# Shaping a minibinder for Paenibacillus hemoglobin

The target was a protein listed as a hemoglobin from Paenibacillus, possibly a single domain of it. Its site combined loops with neighboring strands and a little helix, and the binder was a helical protein of 93 residues.

Target sequence: MANQAKDSIPVLIYRYQGPKRNIGFTLSPFLIEDDQQDISLQEMLFIYNEDFDYIRPLLDKHFPLTNPYTMETMNGLDPCWDNPIGKEIWVAVLEELDQQQVEDPELAVFCQQFKTWISTHVQNADGIEVTGNL

Starting binder sequence: SEEEELEELKELFEEYYELINKLIDRAKYMIKNGASKSEIKEVMEEIQEGVFEILVLKVLINQVYKDPSLTEIQIRNMRIRLKELRKLLDKLQ

In silico complex, binder last:
Amino acid sequence: MANQAKDSIPVLIYRYQGPKRNIGFTLSPFLIEDDQQDISLQEMLFIYNEDFDYIRPLLDKHFPLTNPYTMETMNGLDPCWDNPIGKEIWVAVLEELDQQQVEDPELAVFCQQFKTWISTHVQNADGIEVTGNL
Amino acid sequence: SEEEELEELKELFEEYYELINKLIDRAKYMIKNGASKSEIKEVMEEIQEGVFEILVLKVLINQVYKDPSLTEIQIRNMRIRLKELRKLLDKLQ
């Protein structure tokens, strides 16, 4: 690769207009049995906390979940660190996004871009980890 | 070289890790001593931004070093301390 894309994580924005301080949620594909994951920053996605509120209900309904690394129960999405969420949950989220009727054109674009990102990155993964830094 | 890159990344990781630990201590002190909500919010945002940088550095280090054990222990300890700090903030109401 002639140029490594390790300088920044792509950002998806709907309404956020605050300072460029990345406080929110970072999404990353994962493989449970891959101790030496070779994930580039460009394979991740960052969404500001304020904008993530428009997606969170689609995830919240699936909790509680079992953490595939620790086998502990995740009672809800932890905004302060890691939430590994399995592929089957993301498939359900994609189906719900397909069925949404969104009147706001900017929200529709945001949701479509989110859906495209999830669909692309979940195909060869065991799931997508949602990491909050609130 | 990869060795030089790894050393630079590890130094930067340690600098952020130490900064976050100092900021957590500062935030705890400010909470216990009745600092304003605005002052506490600014320190918390500094901490939160630093945590994002730690995430970036973890990814970059893992691309070069391919042994996540050192960064993961420190990150786990940081997460525990951040949860303690969050509990203190929740009590302020």

All structures here were computed rather than measured, so every effect on binding is a prediction.

At the start, the binder's second helix ran from the target's Arg21 and Ile23, past Phe46 and Asn133, to Leu41. Its third helix faced the target's Asp78 and Trp81. Each candidate carried several binder mutations, made on the running best and compared with it.

## The charged contacts and the second helix

The first candidate was E42H/R79A/K83E. The binder's Glu42 and Lys83 had formed salt bridges with the target's Arg21 and Asp78, respectively, and its Arg79 had rested on the target's Trp81. The combination was likely a setback for predicted binding. Ala79 still touched Trp81, but His42 made no lasting contact, the binder's Glu49 traded its Arg21 bridge for contacts with the target's Asn22, and Glu83 put a negative charge beside Asp78. Poorer charge pairing was a plausible cause.

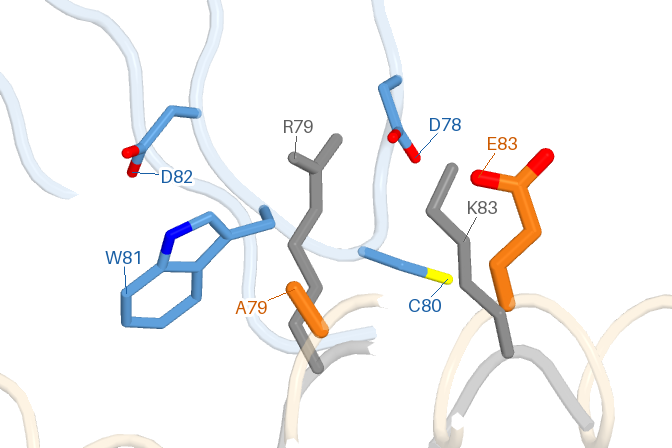
R79A and K83E near the target's Asp78 and Trp81, with old side chains in gray, new ones in orange and target residues in blue. Dashes in these pictures mark polar contacts in a single prediction; some don't hold up in repeat predictions, and the text doesn't count them.

In E5I/E49V/F52Y, the binder's Glu5 had been off the interface, Glu49 had paired with the target's Arg21, and Phe52 had nestled against the target's Ile9, Asn22 and Phe46. In the model, this variant performed worse than the running best. Val49 packed against Arg21 and Ile23, and Tyr52 added a hydrogen bond to Asn22. However, the binder shifted: its Glu46 took over Arg21 from Glu42 and Glu45, and its Leu60 left the target's Leu41. The shift may have outweighed the local gains.

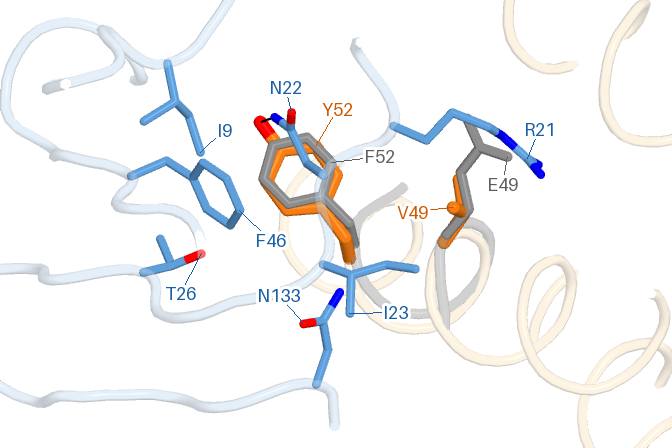
F52Y and E49V among the target's Ile9, Arg21, Asn22, Ile23 and Phe46.

E49D/L60F shortened the binder's acid beside the target's Arg21 and enlarged the leucine that had touched the target's Leu41. It left the binder much weaker in the prediction. Asp49 hydrogen-bonded to the backbone of the target's Asn22 but made no salt bridge, while Phe60 reached the target's Asp7 as well as Leu41. Aspartate's low helix propensity or the ring's bulk could have been responsible.

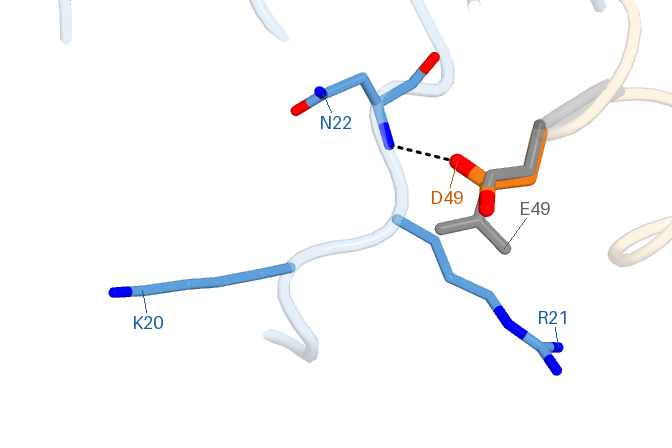
E49D beside the target's Lys20, Arg21 and Asn22.

Q63M/R86Q replaced the binder's Gln63, which had hydrogen-bonded to the backbone of the target's Ile39, and Arg86, which had no stable partner. The computed result was a worse binder. Met63 only grazed the target's Ile39 and Ser40, as Gln86 did its Cys80. Methionine lacks glutamine's amide, so the missing hydrogen bond was a likely cost.

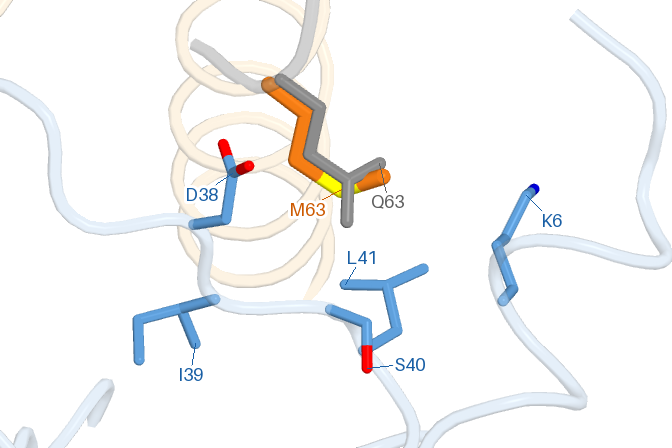
Q63M near the target's Asp38, Ile39, Ser40 and Leu41.

F52R/L55V/L60I changed the binder's ring against the target's Ile9, Asn22 and Phe46, the noncontacting Leu55, and the leucine facing the target's Leu41. It was predicted to reduce affinity sharply, and no reliable bound arrangement emerged. Arginine would have brought charge into a largely nonpolar patch, and the beta-branched valine and isoleucine may have suited the helix less well than leucine.

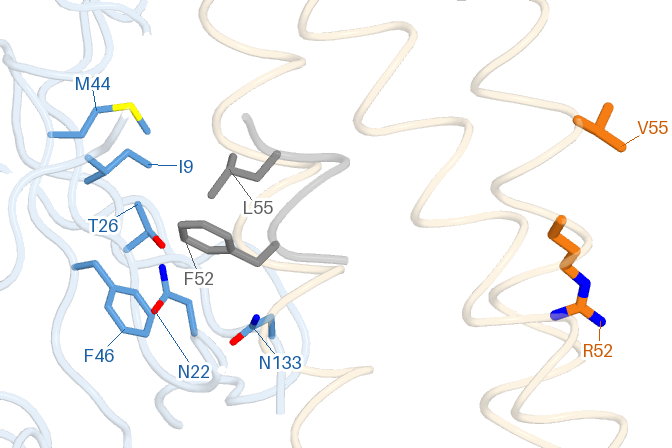
F52R and L55V laid onto the earlier design's pose, near the target's Ile9, Asn22 and Phe46.

Next came E45D/K66R/M78K. The binder's Glu45 had bridged to the target's Arg21 and touched Ile23, Lys66 had met the target's Gln36, and Met78 had no lasting target contact. Predicted binding went down. Asp45 kept both partners, Arg66 lost Gln36, and Lys78 stayed off the interface. These small contact changes did not clearly explain the decline.

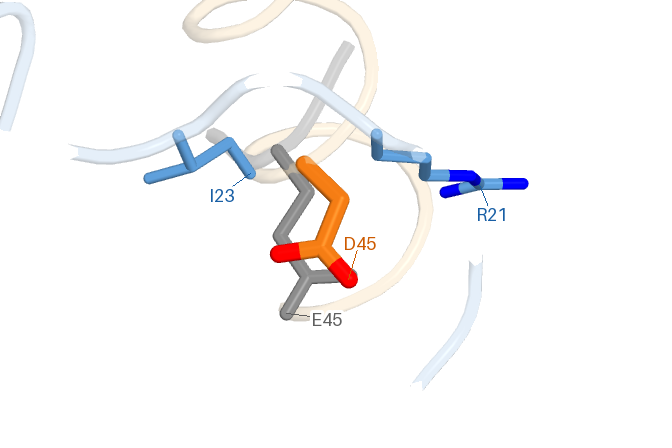
E45D beside the target's Arg21 and Ile23.

E49V/L82N removed the binder's Glu49 bridge to the target's Arg21 and replaced Leu82, which had not engaged the target. The pair was likely an improvement in predicted binding and became the running best. Val49 lay against the target's Arg21 and Ile23, while Asn82 brushed its Leu134. The binder's Arg79 gained hydrogen bonds to the backbone of the target's Cys80 and Gly132, and its Lys83 settled against Trp81. Valine plausibly suited isoleucine and the hydrocarbon stem of arginine, but E49V had also appeared in a poorer candidate, and the closer fit of the third helix may have mattered as much.

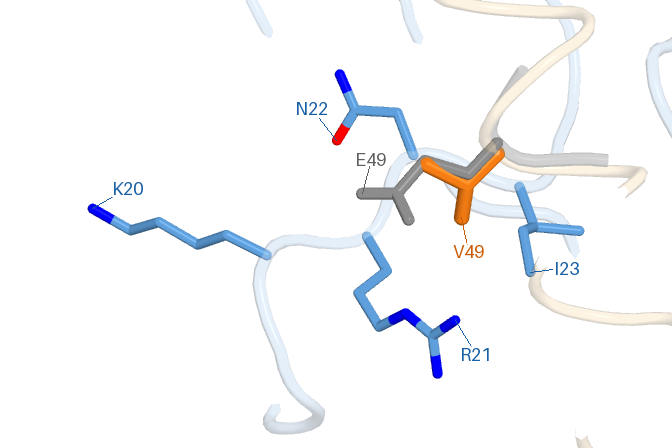
E49V beside the target's Arg21, Asn22 and Ile23.

## The center of the interface and its surroundings

V49P/V51A altered the binder's valines that had packed against the target's Arg21 and Ile23, and against Asn133, respectively. In the model, this variant performed far worse than the running best, with no trustworthy placement on the target. Proline lacks the backbone hydrogen that a helix needs and probably distorted this central stretch. Alanine would also have offered Asn133 less surface.

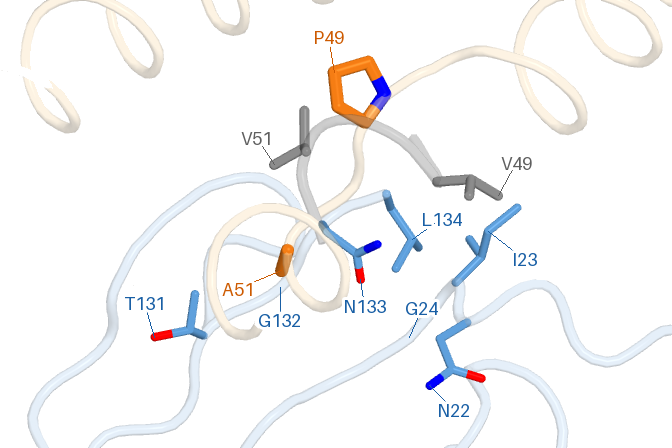
V49P and V51A laid onto the earlier design's pose, near the target's Asn22, Ile23 and Asn133.

F52Y/Y65D/R86Y returned to the binder's ring against the target's Ile9, Asn22 and Phe46. The binder's Tyr65 had no regular target contact, and Arg86 by then rested on the target's Cys80 and Leu134. The mutations left the binder stronger in the prediction, and all were carried forward. Tyr52 kept the packing and hydrogen-bonded to Asn22, Tyr86 covered Cys80 and Leu134, and Asp65 stayed off the interface. The binder's Glu46 replaced Glu42 and Glu45 as the salt-bridge partner of the target's Arg21, and Lys66 lost a bridge to the target's Asp38. Either tyrosine could have helped, although the earlier decline with F52Y suggested that its value depended on the accompanying mutations.

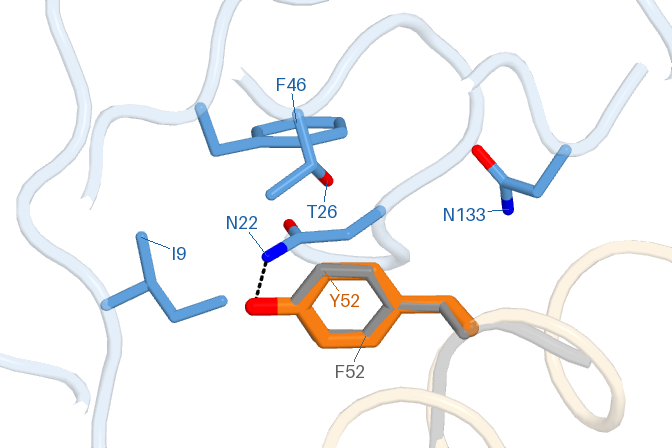
F52Y among the target's Ile9, Asn22, Thr26, Phe46 and Asn133.

In E45H/E53R/L55A, the binder's Glu45 had touched the target's Ile23, Glu53 had no steady partner, and Leu55 had skimmed the target's Thr131 and Asn133. The computed result was a far worse binder that could not be placed with confidence. Removing acids near the target's Arg21 may have hurt, or the larger residue at 55 may have been supporting the helix's fit.

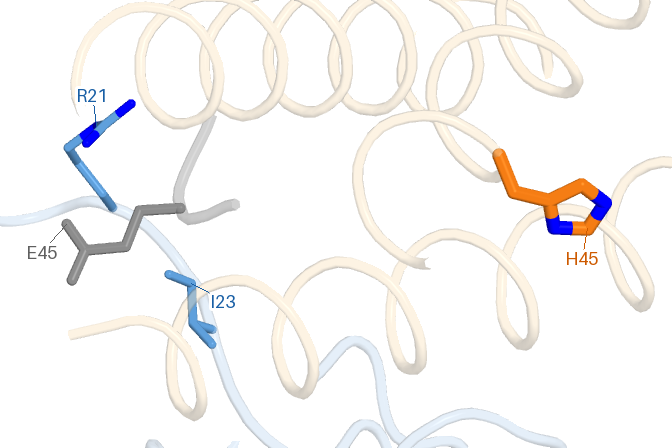
E45H laid onto the earlier design's pose, beside the target's Arg21 and Ile23.

P68A/E84D changed a loop proline and a third-helix glutamate of the binder, neither in sustained contact with the target. It was predicted to preserve affinity, and the running best stayed in place. The replacements also stayed clear of the target, which probably explained the tolerance.

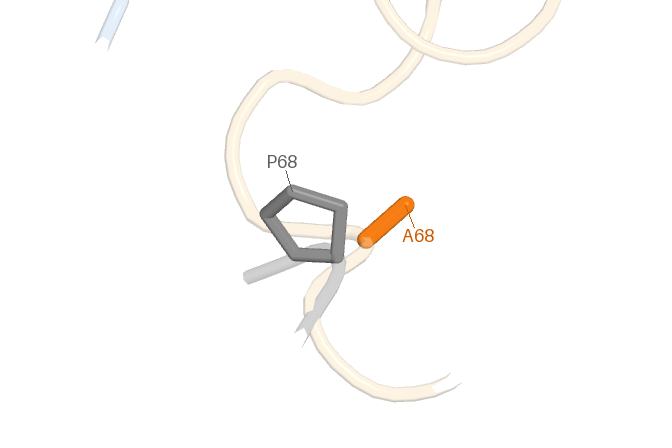
P68A, with no target residue close enough to be drawn.

E45Q/L57W/N82I replaced the binder's Glu45 against the target's Ile23, the noncontacting Leu57, and Asn82 at the fringe of the target's Leu134. Predicted binding dropped steeply. Gln45 barely met the target's Arg21 and Ile23, and neither Trp57 nor Ile82 engaged the target. The binder moved, making some new contacts but pulling its Val59 from the target's Met44 and its Arg79 from Cys80 and Trp81. Bulky tryptophan may have disturbed the helical bundle, though no mutation was isolated.

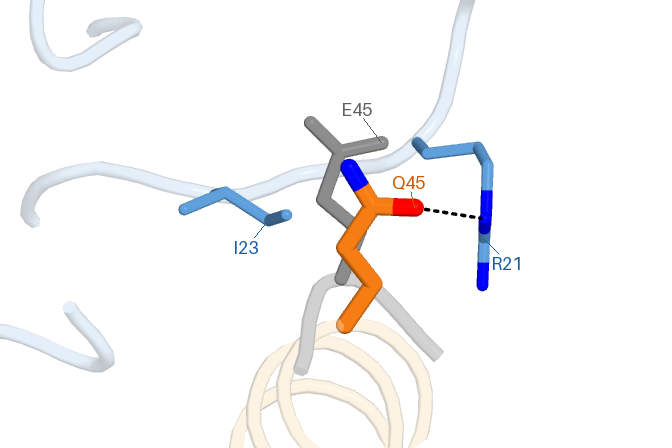
E45Q beside the target's Arg21 and Ile23.

## Around the target's Trp81 and Asn22

K37L/E46D/K83R changed the binder's noncontacting Lys37, its Glu46 paired with the target's Arg21, and its Lys83, which had bridged to the target's Asp78 and lain against Cys80 and Trp81. This was likely a large setback for predicted binding, and no dependable complex was obtained. Both interface substitutions conserved charge, so the earlier contacts offered little explanation.

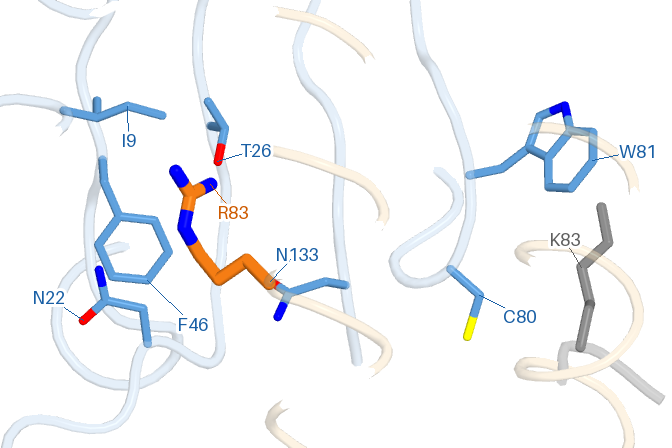
K83R laid onto the earlier design's pose, with target residues including Cys80 and Trp81.

In R76L/N82Y, the binder's Arg76 had leaned on the target's Trp81, and Asn82 had just reached the target's Leu134. The modeled variant performed on par with the running best and was not kept. Leu76 retained Trp81, while Tyr82 packed against the target's Cys80 and Leu134 and hydrogen-bonded to the latter's backbone. The binder's Arg79 lost its hydrogen bonds to the target's backbone, so gains and losses may have canceled.

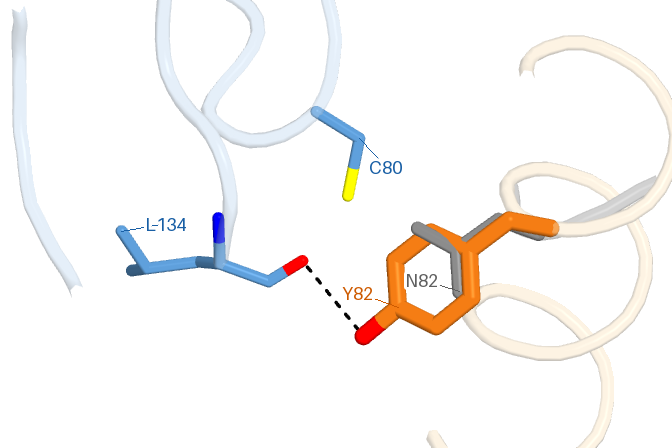
N82Y beside the target's Cys80 and Leu134.

E46D/R76A/K83R revisited the binder's partners for the target's Arg21, Trp81 and Asp78, respectively. It left the binder about equally good in the prediction, so the running best stood. Asp46 and Arg83 kept their salt bridges, Arg83 still packed against the target's Cys80 and Trp81, and Ala76 only brushed Trp81. Preserving charge apparently sufficed here. This cast suspicion on K37L in the earlier candidate sharing E46D/K83R, although R76A also differed between them.

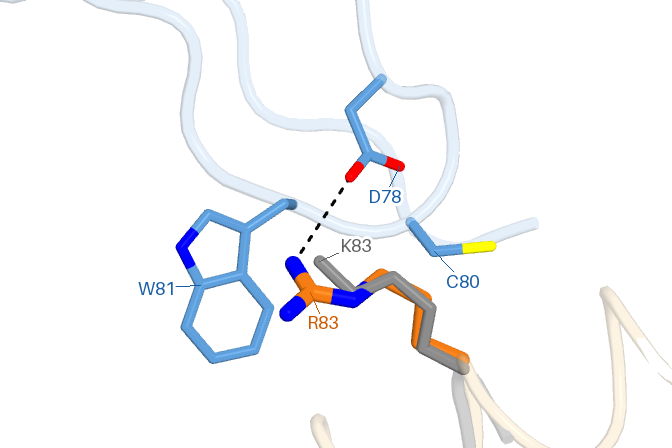
K83R near the target's Asp78, Cys80 and Trp81.

V49P/Y52W/N62S changed the binder's Val49 against the target's Arg21 and Ile23, Tyr52 against its Ile9, Asn22 and Phe46, and Asn62 at the edge of its Gln37. The computed result was a far worse binder, without a credible bound position. As before, proline within the helix was the natural suspect.

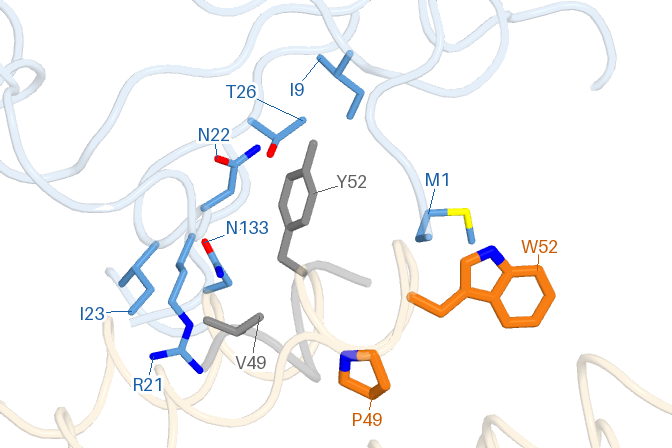
Y52W and V49P laid onto the earlier design's pose, near the target's Ile9, Arg21, Asn22 and Ile23.

Y52W/N62M again replaced the binder's tyrosine that had hydrogen-bonded to the target's Asn22 and the asparagine that had grazed Gln37. It was predicted to preserve affinity and was not adopted. Trp52 lost the hydrogen bond but kept the packing and extended it to the target's Thr26, perhaps an even trade. Met62 still only grazed Gln37. Room for tryptophan strengthened the case against proline in the preceding candidate.

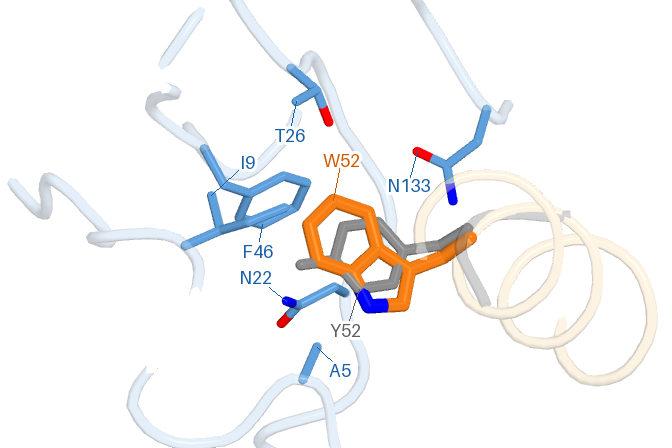
Y52W among the target's Ile9, Asn22, Thr26 and Phe46.

R76H/R79K replaced binder arginines that had both rested on the target's Trp81. Arg79 had also bridged to the target's Asp82 and hydrogen-bonded to the backbone of Cys80 and Gly132. Predicted binding went down. Lys79 kept Trp81 and Asp82 but not the backbone bonds, His76 left the target, and the binder's Lys83 slipped off Cys80. Lysine cannot reproduce arginine's spread of hydrogen-bond donors, which may have mattered here because nothing like Tyr82 was present to compensate.

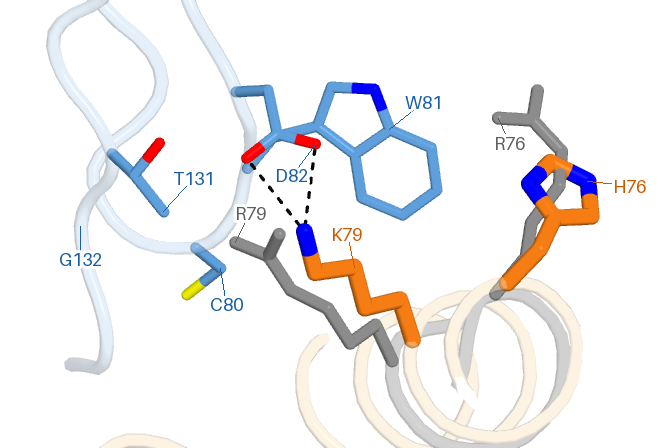
R79K and R76H near the target's Cys80, Trp81, Asp82 and Gly132.

## The whole interface

The best design overall carried E49V/F52Y/Y65D/L82N/R86Y. It was predicted to bind better than the start, with a confidently modeled interface.

Final binder sequence: SEEEELEELKELFEEYYELINKLIDRAKYMIKNGASKSEIKEVMEEIQVGVYEILVLKVLINQVDKDPSLTEIQIRNMRIRNKELYKLLDKLQ

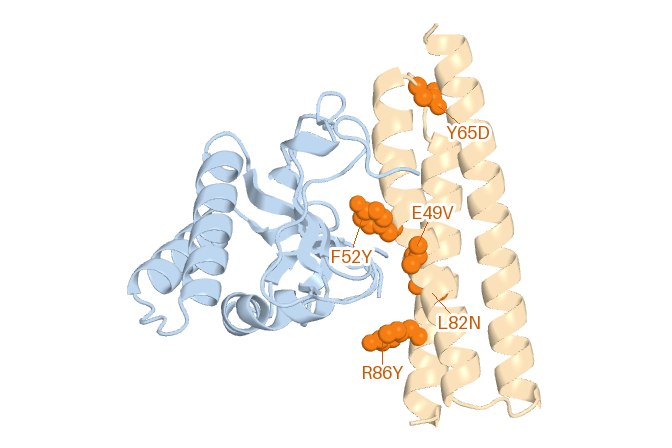
The final complex, with the target in pale blue, the binder in pale orange and side chains that differ from the start as orange spheres.

On the binder's second helix, the predictions favored an aromatic residue at 52, tyrosine or tryptophan, against the target's Ile9, Asn22 and Phe46. The best design flanked it with Val49 against the target's Arg21 and Ile23, and an acid at 46 for Arg21. Binder residues Glu45, Gln48 and Val51 covered the target's Ile23, Asn133 and Leu134. Farther along, aliphatic residues at 56, 59 and 60 met the target's Leu41, and the Gln63 amide bonded to the backbone of its Ile39.

On the third helix, the predictions favored arginine at 79 for the target's Trp81, Asp82 and nearby backbone, and lysine or arginine at 83 for its Asp78. The binder's Ile80 added packing against Trp81, and Tyr86 covered the target's Cys80 and Leu134. Position 76 tolerated leucine or alanine.

The predictions argued against proline at binder position 49, a charged residue at 52 and an acid at 83. Every candidate that replaced the binder's Glu45, Leu55 or Leu60 also fared worse. Because mutations always came in groups, these preferences remain inferences.